Q: What is the target, and where does the binder sit on it?

A: It is bacterial 2-C-methyl-D-erythritol 2,4-cyclodiphosphate synthase, an enzyme of isoprenoid precursor synthesis. The site spans strands, neighbouring helices and loops, including the end of the chain. All structures and binding effects here are computed estimates that experiments would have to confirm.

Q: The target sequence is: MHKLTFASDFQPSAPPVRVGTGYDVHRLVEGEELWLCGIRIEHSHGLSGHSDADVAIHALVDAMLGAIGAGDIGQHFPPSDPQWRGVSSDRFLIHAGNLVANAGYCLGNADITIICESPRLGPHREAMRARLAEILNVDPAVIAVKATTTEKLGFTGRSEGIAAQAAVCLCRM

The starting design, an 81-residue minibinder, is: MSAEERIRRLLRRLYRLVNRLQELVEKGDKKKNKKEIDRLIREAERVIREAKKLADSSNQFAARIPVRQFEFRVRRIKRRL

The two are predicted to dock like this:
């Protein structure tokens, strides 16, 4: 008896909207390069971690993976996998975008908040927004990038690290 | 067939058209593939117009979001030609 592959015939109705959130933190270290939202920002300190340690992209990737119920960045981009060893964060974001599309969704919007005492991120917001949109191949109008301080309170206020959070809304295609 | 299902069929066709178009532009020889690229652009733009009209007439407002994303991708591809 012949059995069919049933991707379209057996899939239940997908919800028209899915939401996901992500949150990440990386330590600021003197002498490292600072990468946020896929652009390099000149500063005395940068973020430590694998490759470029782009905390904002990592939060966004986690939000996108969460929205399709696909786990987290570590499950999809382990350093032990040669495909992902040493790969910059923009590559993780491209792959997350492909996973979202393969799940039958497009990005409705993404809202990113970077919690950063120093440097000031206001002058970079449009470049960040444009770069994320370029990486994801989406209209920049669906991407918001915001920055805030914590009023010199806590680890972000002491410039010990930068935190980022992201929320995404996915729309069924 | 319902308007929702008709729109989703148009979106699936648009997904295939735009991905093929992007592949030809990014990985192929644009001059060698010009006829196919031009044909795919015309078809994608036709499907976009049809999907917009159907979404509007059937009040399927959420469907406008993926249609606009495909429209943006087609415009971006055209600027690179």
């Amino acid at each position: 008896m012949h059995k069919l592959t049933f991707a379209s015939d057996f899939q239940p109705s997908a919800p028209p909207v899915r939401v996901g959130t992500g949150y990440d933190v990386h330590r600021l270290v003197e002498g490292e390069e600072l990468w946020l939202c896929g652009i390099r920002i000149e500063h005395s300190h940068g973020l430590s971690g694998h490759s470029d340690a782009d905390v904002a992209i990592h939060a966004l990737v986690d939000a996108m993976l969460g929205a399709i119920g696909a786990g987290d960045i570590g499950q999809h981009f382990p350093p032990s996998d040669p495909q992902w060893r040493g790969v910059s964060s923009d590559r993780f974001l491209i792959h997350a975008g492909n996973l979202v599309a393969n799940a039958g969704y497009c990005l409705g919007n993404a809202d990113i908040t970077i919690i950063c005492e120093s440097p000031r991120l206001g002058p970079h917001r449009e470049a960040m927004r444009a770069r994320l949109a370029e990486i994801l191949n989406v209209d920049p109008a669906v991407i918001a990038v915001k920055a805030t301080t914590t009023e010199k309170l806590g680890f972000t206020g002491r410039s010990e690290g930068i935190a980022a959070q992201a929320a995404v809304c996915l729309c069924r295609m | 067939m319902s308007a929702e299902e008709r729109i989703r069929r148009l979106l699936r066709r648009l997904y295939r058209l735009v991905n093929r178009l992007q592949e030809l532009v990014e990985k192929g020889d644009k001059k060698k593939n010009k006829k196919e690229i031009d044909r795919l652009i015309r078809e994608a733009e036709r499907v976009i117009r049809e999907a917009k009209k159907l979404a509007d007439s059937s009040n399927q407002f959420a469907a406008r979001i993926p249609v606009r994303q495909f429209e943006f991708r087609v415009r971006r591809i055209k600027r690179r030609l």

How do they meet?

A: The binder uses its first and third helices. The first runs past the target's R172, M173, A101 and N102 and reaches N137. The third lies across the target's strand residues C106, L107 and C171, touches M173, and continues along the stretch from N137 to P140.

Q: The first variant is K34R, in the binder's second helix, where the lysine has no lasting contact with the target. What happens?

A: It is predicted to be tolerated, with essentially no change, so the starting design remains the baseline. The arginine makes no lasting contact either, and keeps the same positive charge.

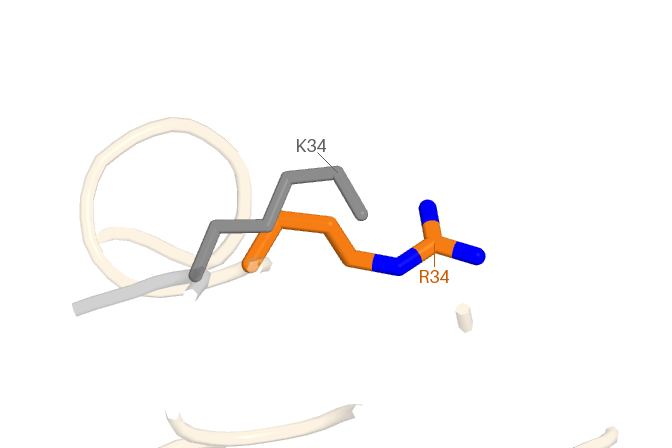
K34R is shown with the old side chain in gray and the new one in orange; target residues, blue in these close-ups, are too distant to appear here. Each close-up shows one of several predicted models, with close polar atoms joined by dashes; the description keeps to bonds found in a majority of the models.

Q: What about Q22E/F72W? In the first helix, Q22 hydrogen-bonds to the target's N137, and in the third, F72 rests against the target's V138, D139 and P140.

A: The pair is predicted to stabilize the complex and becomes the baseline. E22 keeps the hydrogen bond, while W72 covers the same stretch and also reaches N137. Elsewhere, the binder's Y15 loses its hydrogen bond to the target's N102. The larger ring plausibly buries more surface, and glutamate may be a stronger acceptor, but their contributions cannot be separated.

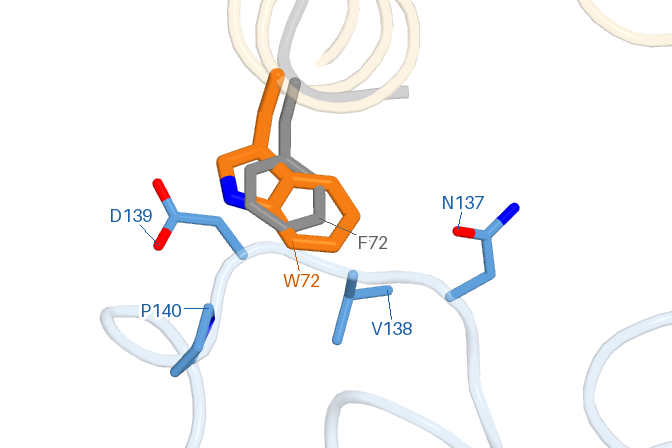
F72W is shown with the target's N137, V138, D139 and P140.

Q: Next is R8P/E22S/R73E. The binder's R8 lies near the target's R172, a like charge; E22 bonds to N137, and R73 only grazes it.

A: This is predicted to be severely damaging and is dropped. The variant has no reliable modelled placement, so its contacts are unknown. Proline could disrupt the first helix, serine may be too short to reach N137, and R73E reverses a charge. Any of these might contribute.

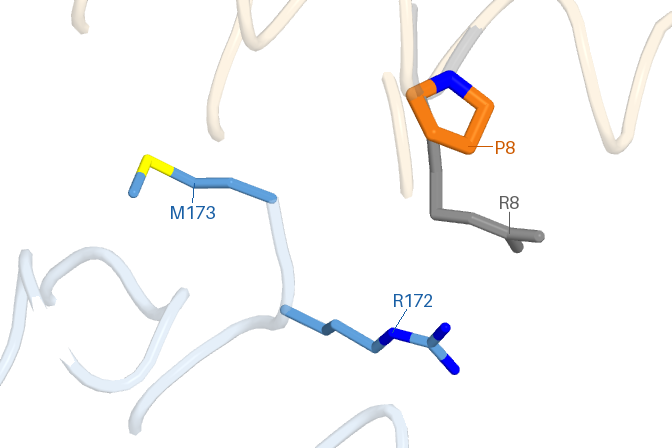
R8P is shown near the target's R172 and M173, with the variant laid onto the earlier design's pose.

Q: How does W72I fare, replacing the ring that covers the target's N137 through P140?

A: It is expected to hurt badly, so tryptophan stays. No dependable binding arrangement emerges. Isoleucine is hydrophobic too, but its compact, branched shape probably cannot cover this stretch as a flat aromatic ring does.

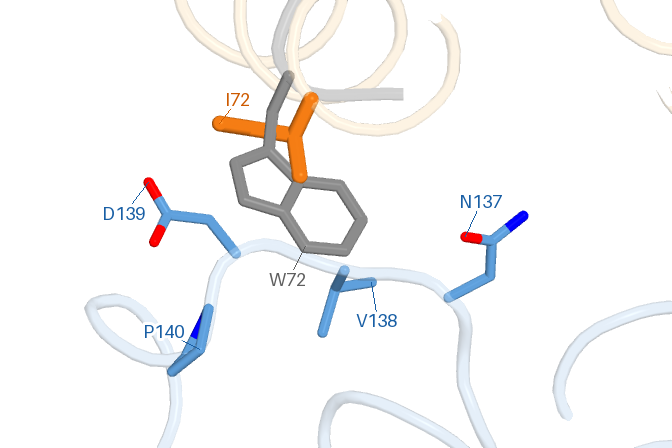
W72I is shown beside the target's N137, V138, D139 and P140.

Q: And E4Q/P66F/R73E? The binder's E4 now just brushes the target's R172, P66 nestles against C106 and M173, and R73 grazes N137.

A: Together they are predicted to destabilize the complex greatly and are discarded. Where the binder would sit is uncertain. Phenylalanine may crowd the space proline occupied, but the variant also removes a negative charge near R172 and repeats the reversal at 73, so the cause is unresolved.

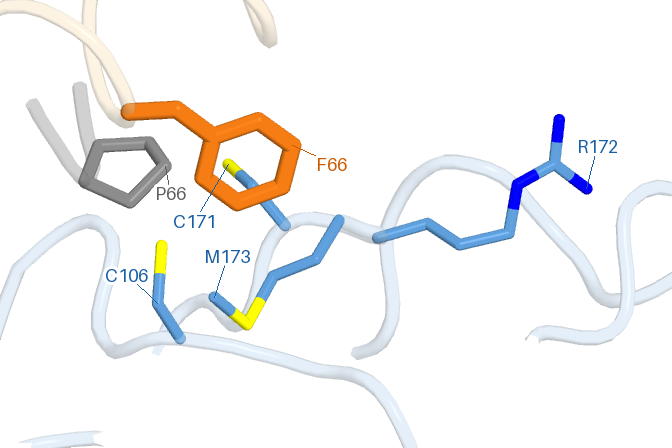
P66F is shown with the target's C106, C171, R172 and M173.

Q: What does Y15F do? This first-helix tyrosine leans on the target's A101.

A: The predicted effect is neutral, and the baseline keeps tyrosine. The phenylalanine leans on the target's M173 instead. The hydroxyl seems dispensable, which fits the earlier loss of its bond to N102.

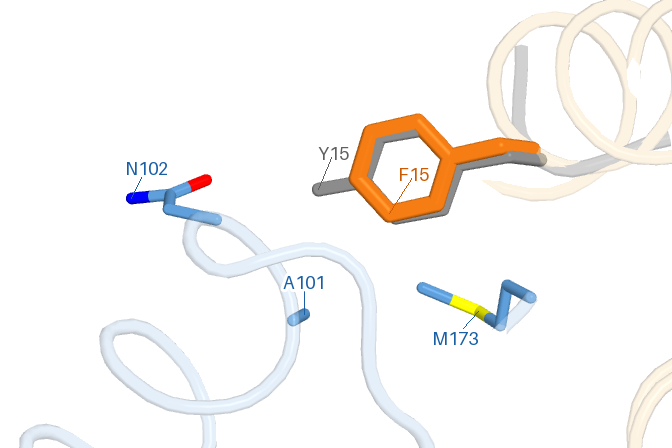
Y15F is shown with the target's A101, N102 and M173.

Q: Consider P66L/F70L in the third helix. Both original residues touch the target's M173, and P66 also touches C106.

A: A large destabilization is predicted, and neither edit is kept. The modelled binder finds no well-defined position. Leucine might be too bulky at 66 or a poor substitute for the ring at 70; preserving hydrophobic character alone appears insufficient.

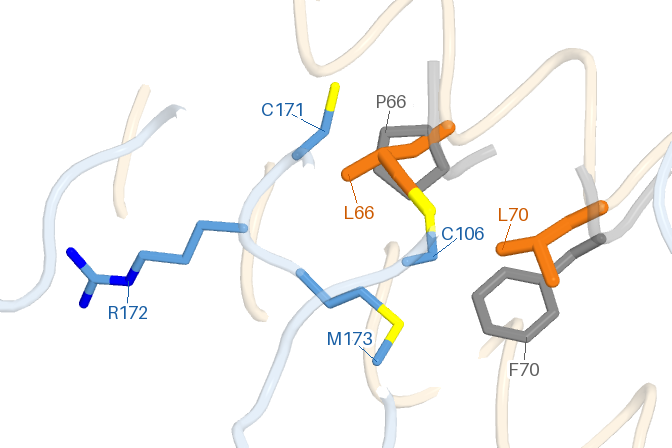
P66L/F70L is shown with the target's C106, C171, R172 and M173.

Q: Then comes N59G/R76K. The binder's N59 is in a loop with no persistent target contact, and R76, in the third helix, hydrogen-bonds to the target's N137.

A: Both together are predicted to be tolerated without real gain, so the baseline stands. G59 also stays clear of the target, and K76 retains the bond. Lysine, another long, positive hydrogen-bond donor, can apparently do the same job.

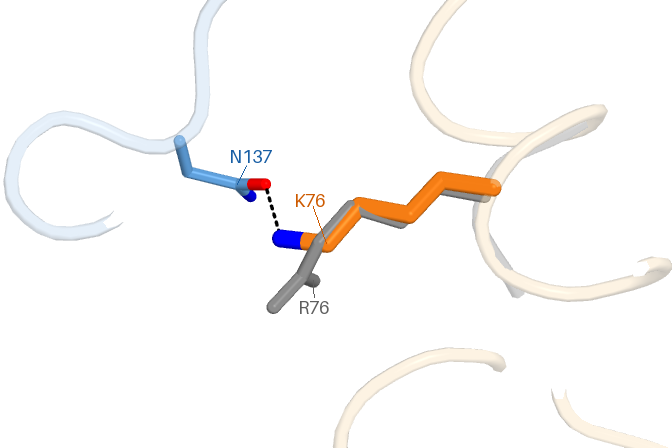
R76K is shown beside the target's N137.

Q: What of E22D/I65M/Q69L? The binder's E22 bonds to the target's N137, I65 sits against C171, and Q69 hydrogen-bonds to the backbone of L107.

A: The combination is expected to hurt and is set aside. D22 and M65 keep their predecessors' partners, and the binder's R73 settles against N137. L69 touches the target's C106 but cannot make the backbone bond. That loss is a plausible cause, though the other edits may matter too.

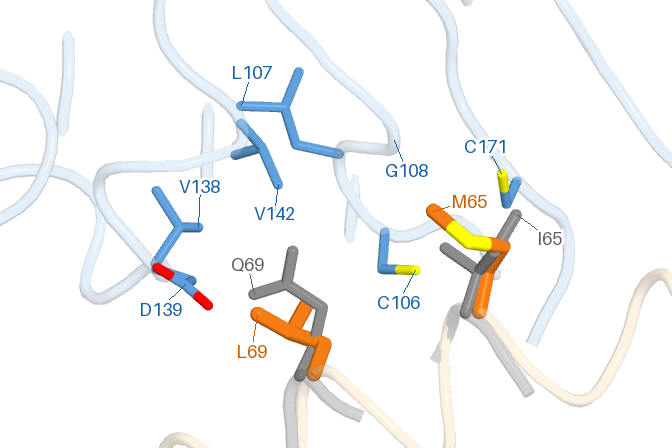
Q69L and I65M are shown with the target's C106, L107, G108, V138, D139, V142 and C171.

Q: What about Q69I alone, at that same glutamine bonded to the target's L107 backbone?

A: It is predicted to be strongly damaging, so glutamine stays. Like leucine, isoleucine touches C106 and gives up the hydrogen bond. A nonpolar side chain may leave a backbone polar group covered but unpartnered. Isoleucine's branching near its own backbone could add strain, although the contacts do not explain why this variant fares worse than the last.

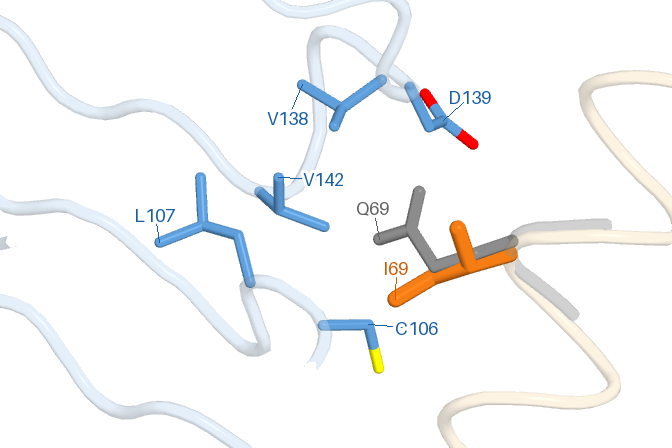
Q69I is shown with the target's C106, L107, V138, D139 and V142.

Q: Now R8Y/F70Y. The binder's R8 is close to the target's positive R172, and F70 lies against M173.

A: These edits are expected to hurt substantially and are not carried forward. No trustworthy placement is obtained. Removing a like charge sounds attractive, but tyrosine may fit poorly at 8, or the added hydroxyl at 70 may intrude on a nonpolar contact. Neither is tested alone.

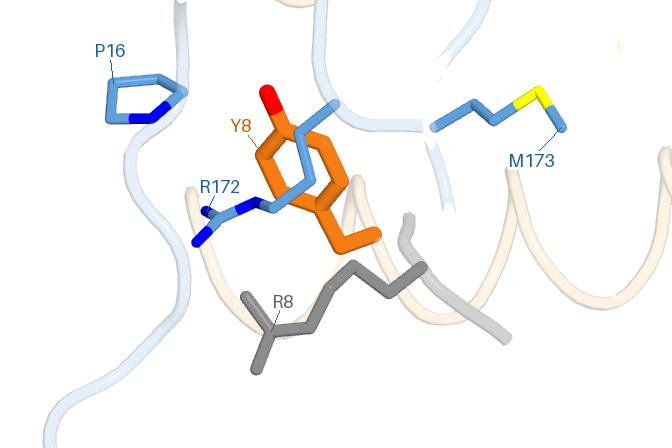
R8Y is shown with the target's P16, R172 and M173.

Q: How about L11K, where the first-helix leucine meets the target's M173?

A: Lysine is predicted to destabilize the complex severely, and leucine is retained. The binder's position becomes uncertain. A long, positive side chain probably suits neither the nonpolar methionine nor the nearby target R172.

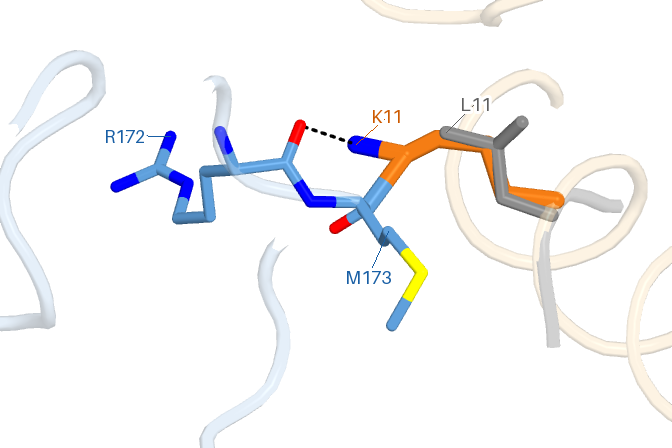
L11K is shown beside the target's R172 and M173.

Q: And P66V, at the proline touching the target's C106 and M173?

A: This is predicted to be advantageous and becomes the baseline. V66 keeps those contacts and adds C171, while the binder's A62 comes against the target's P16. The hydrogen bonds from Q69 to L107 and from R76 to N137 disappear, so neither is indispensable in this arrangement. Valine probably fills the space snugly where leucine and phenylalanine may have been too large, and it restores a backbone NH to the helix.

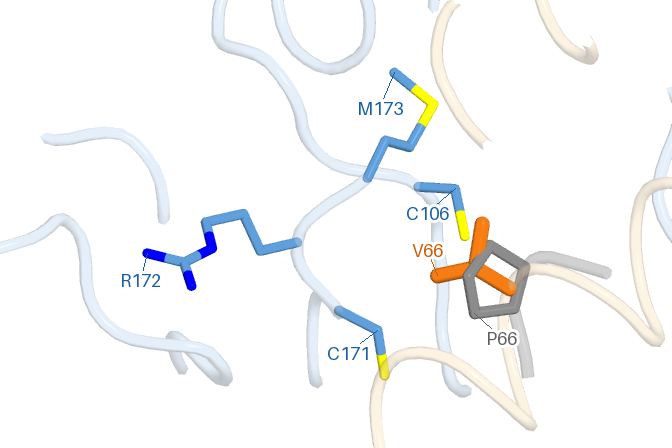
P66V is shown with the target's C106, C171, R172 and M173.

Q: What does L11N do on this baseline, where the leucine still contacts the target's M173?

A: It is predicted to be tolerated, with little difference, and is not adopted. Asparagine makes only glancing contact with M173. This suggests that lysine's problem was charge or length more than the loss of leucine, though the baseline has changed between the two variants.

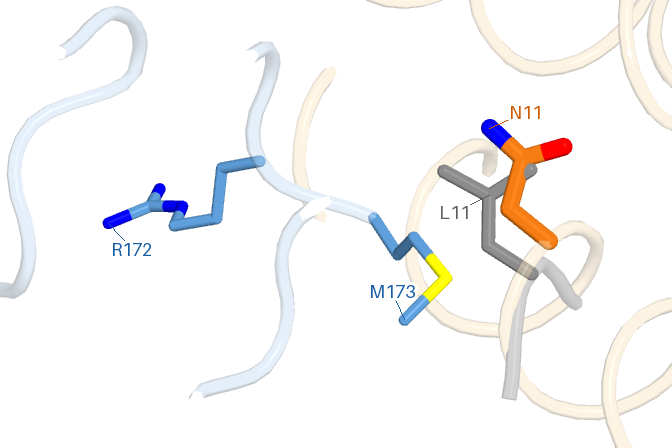
L11N is shown beside the target's R172 and M173.

Q: Y15F comes up again, with the tyrosine now resting on the target's M173. What is the result?

A: It is expected neither to help nor to hurt, and tyrosine stays. Phenylalanine keeps the M173 contact, again suggesting that the ring does this job without the hydroxyl.

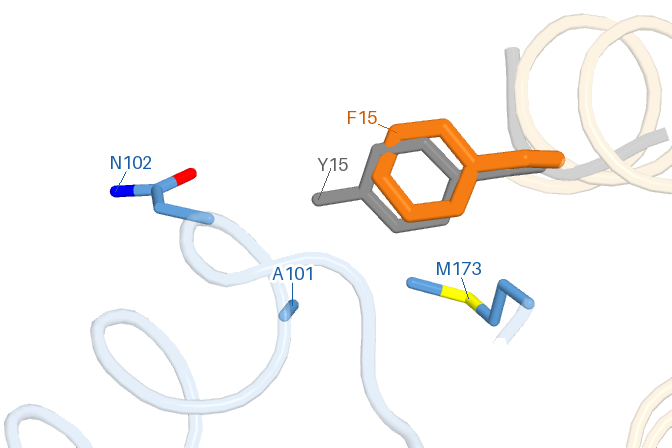
Y15F is shown with the target's A101, N102 and M173.

Q: What about E4D/V47L/I65V? The binder's E4 forms a salt bridge with the target's R172, V47 in the second helix has no regular target contact, and I65 touches C171.

A: The set is predicted to stabilize the complex and is carried forward. D4 keeps the salt bridge, V65 stays against C171, and L47 remains away from the target. The contacts do not explain the gain. Shorter side chains might fit more closely, or leucine might support the binder's fold, but no edit can be singled out.

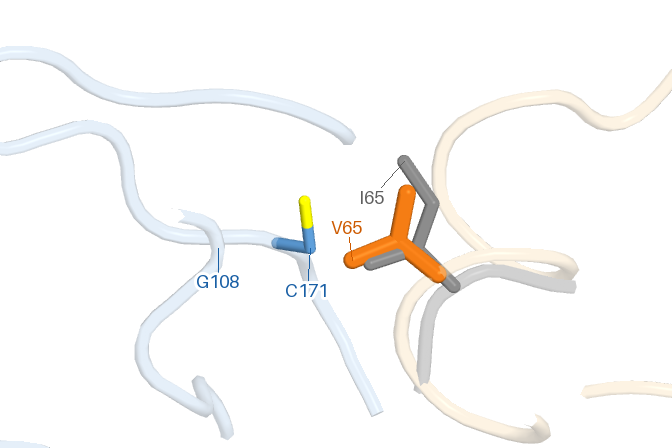
I65V is shown with the target's G108 and C171.

Q: Which design is best overall?

A: That last variant, carrying E4D/Q22E/V47L/I65V/P66V/F72W. It is predicted to be far more favorable than the start, with a confidently modelled interface.

Its sequence is: MSADERIRRLLRRLYRLVNRLEELVEKGDKKKNKKEIDRLIREAERLIREAKKLADSSNQFAARVVVRQFEWRVRRIKRRL

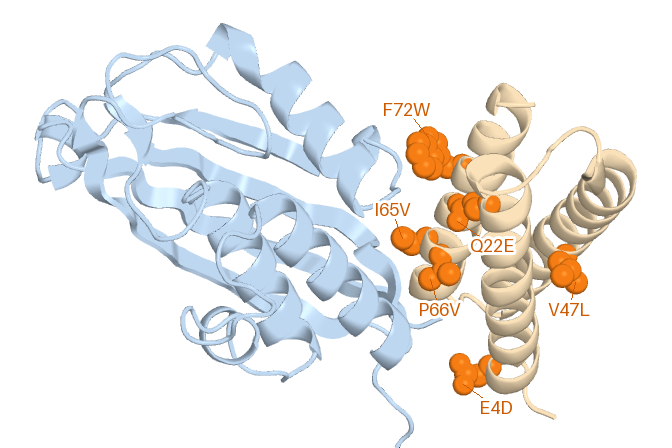
The whole final complex is shown with the target in pale blue, the binder in pale orange, and side chains that differ from the start as orange spheres.

Q: So what does this target want from a binder?

A: The predictions favor compact nonpolar side chains at binder positions 62, 65 and 66, against the target's P16, C106, C171 and M173, and a broad aromatic ring at 72 over N137 through P140. The best design places acidic residues at 4 and 22, facing the target's R172 and N137. It also keeps R8, which despite its charge lies against R172 and bonds to the M173 backbone. Either tyrosine or phenylalanine serves at 15, and either leucine or asparagine at 11.

The predictions argue against lysine at 11 and isoleucine at 69 or 72. Larger residues at 66, replacements for R8 or F70, leucine at 69 and glutamate at 73 also warrant caution, though these are predicted to hurt only as parts of combined edits.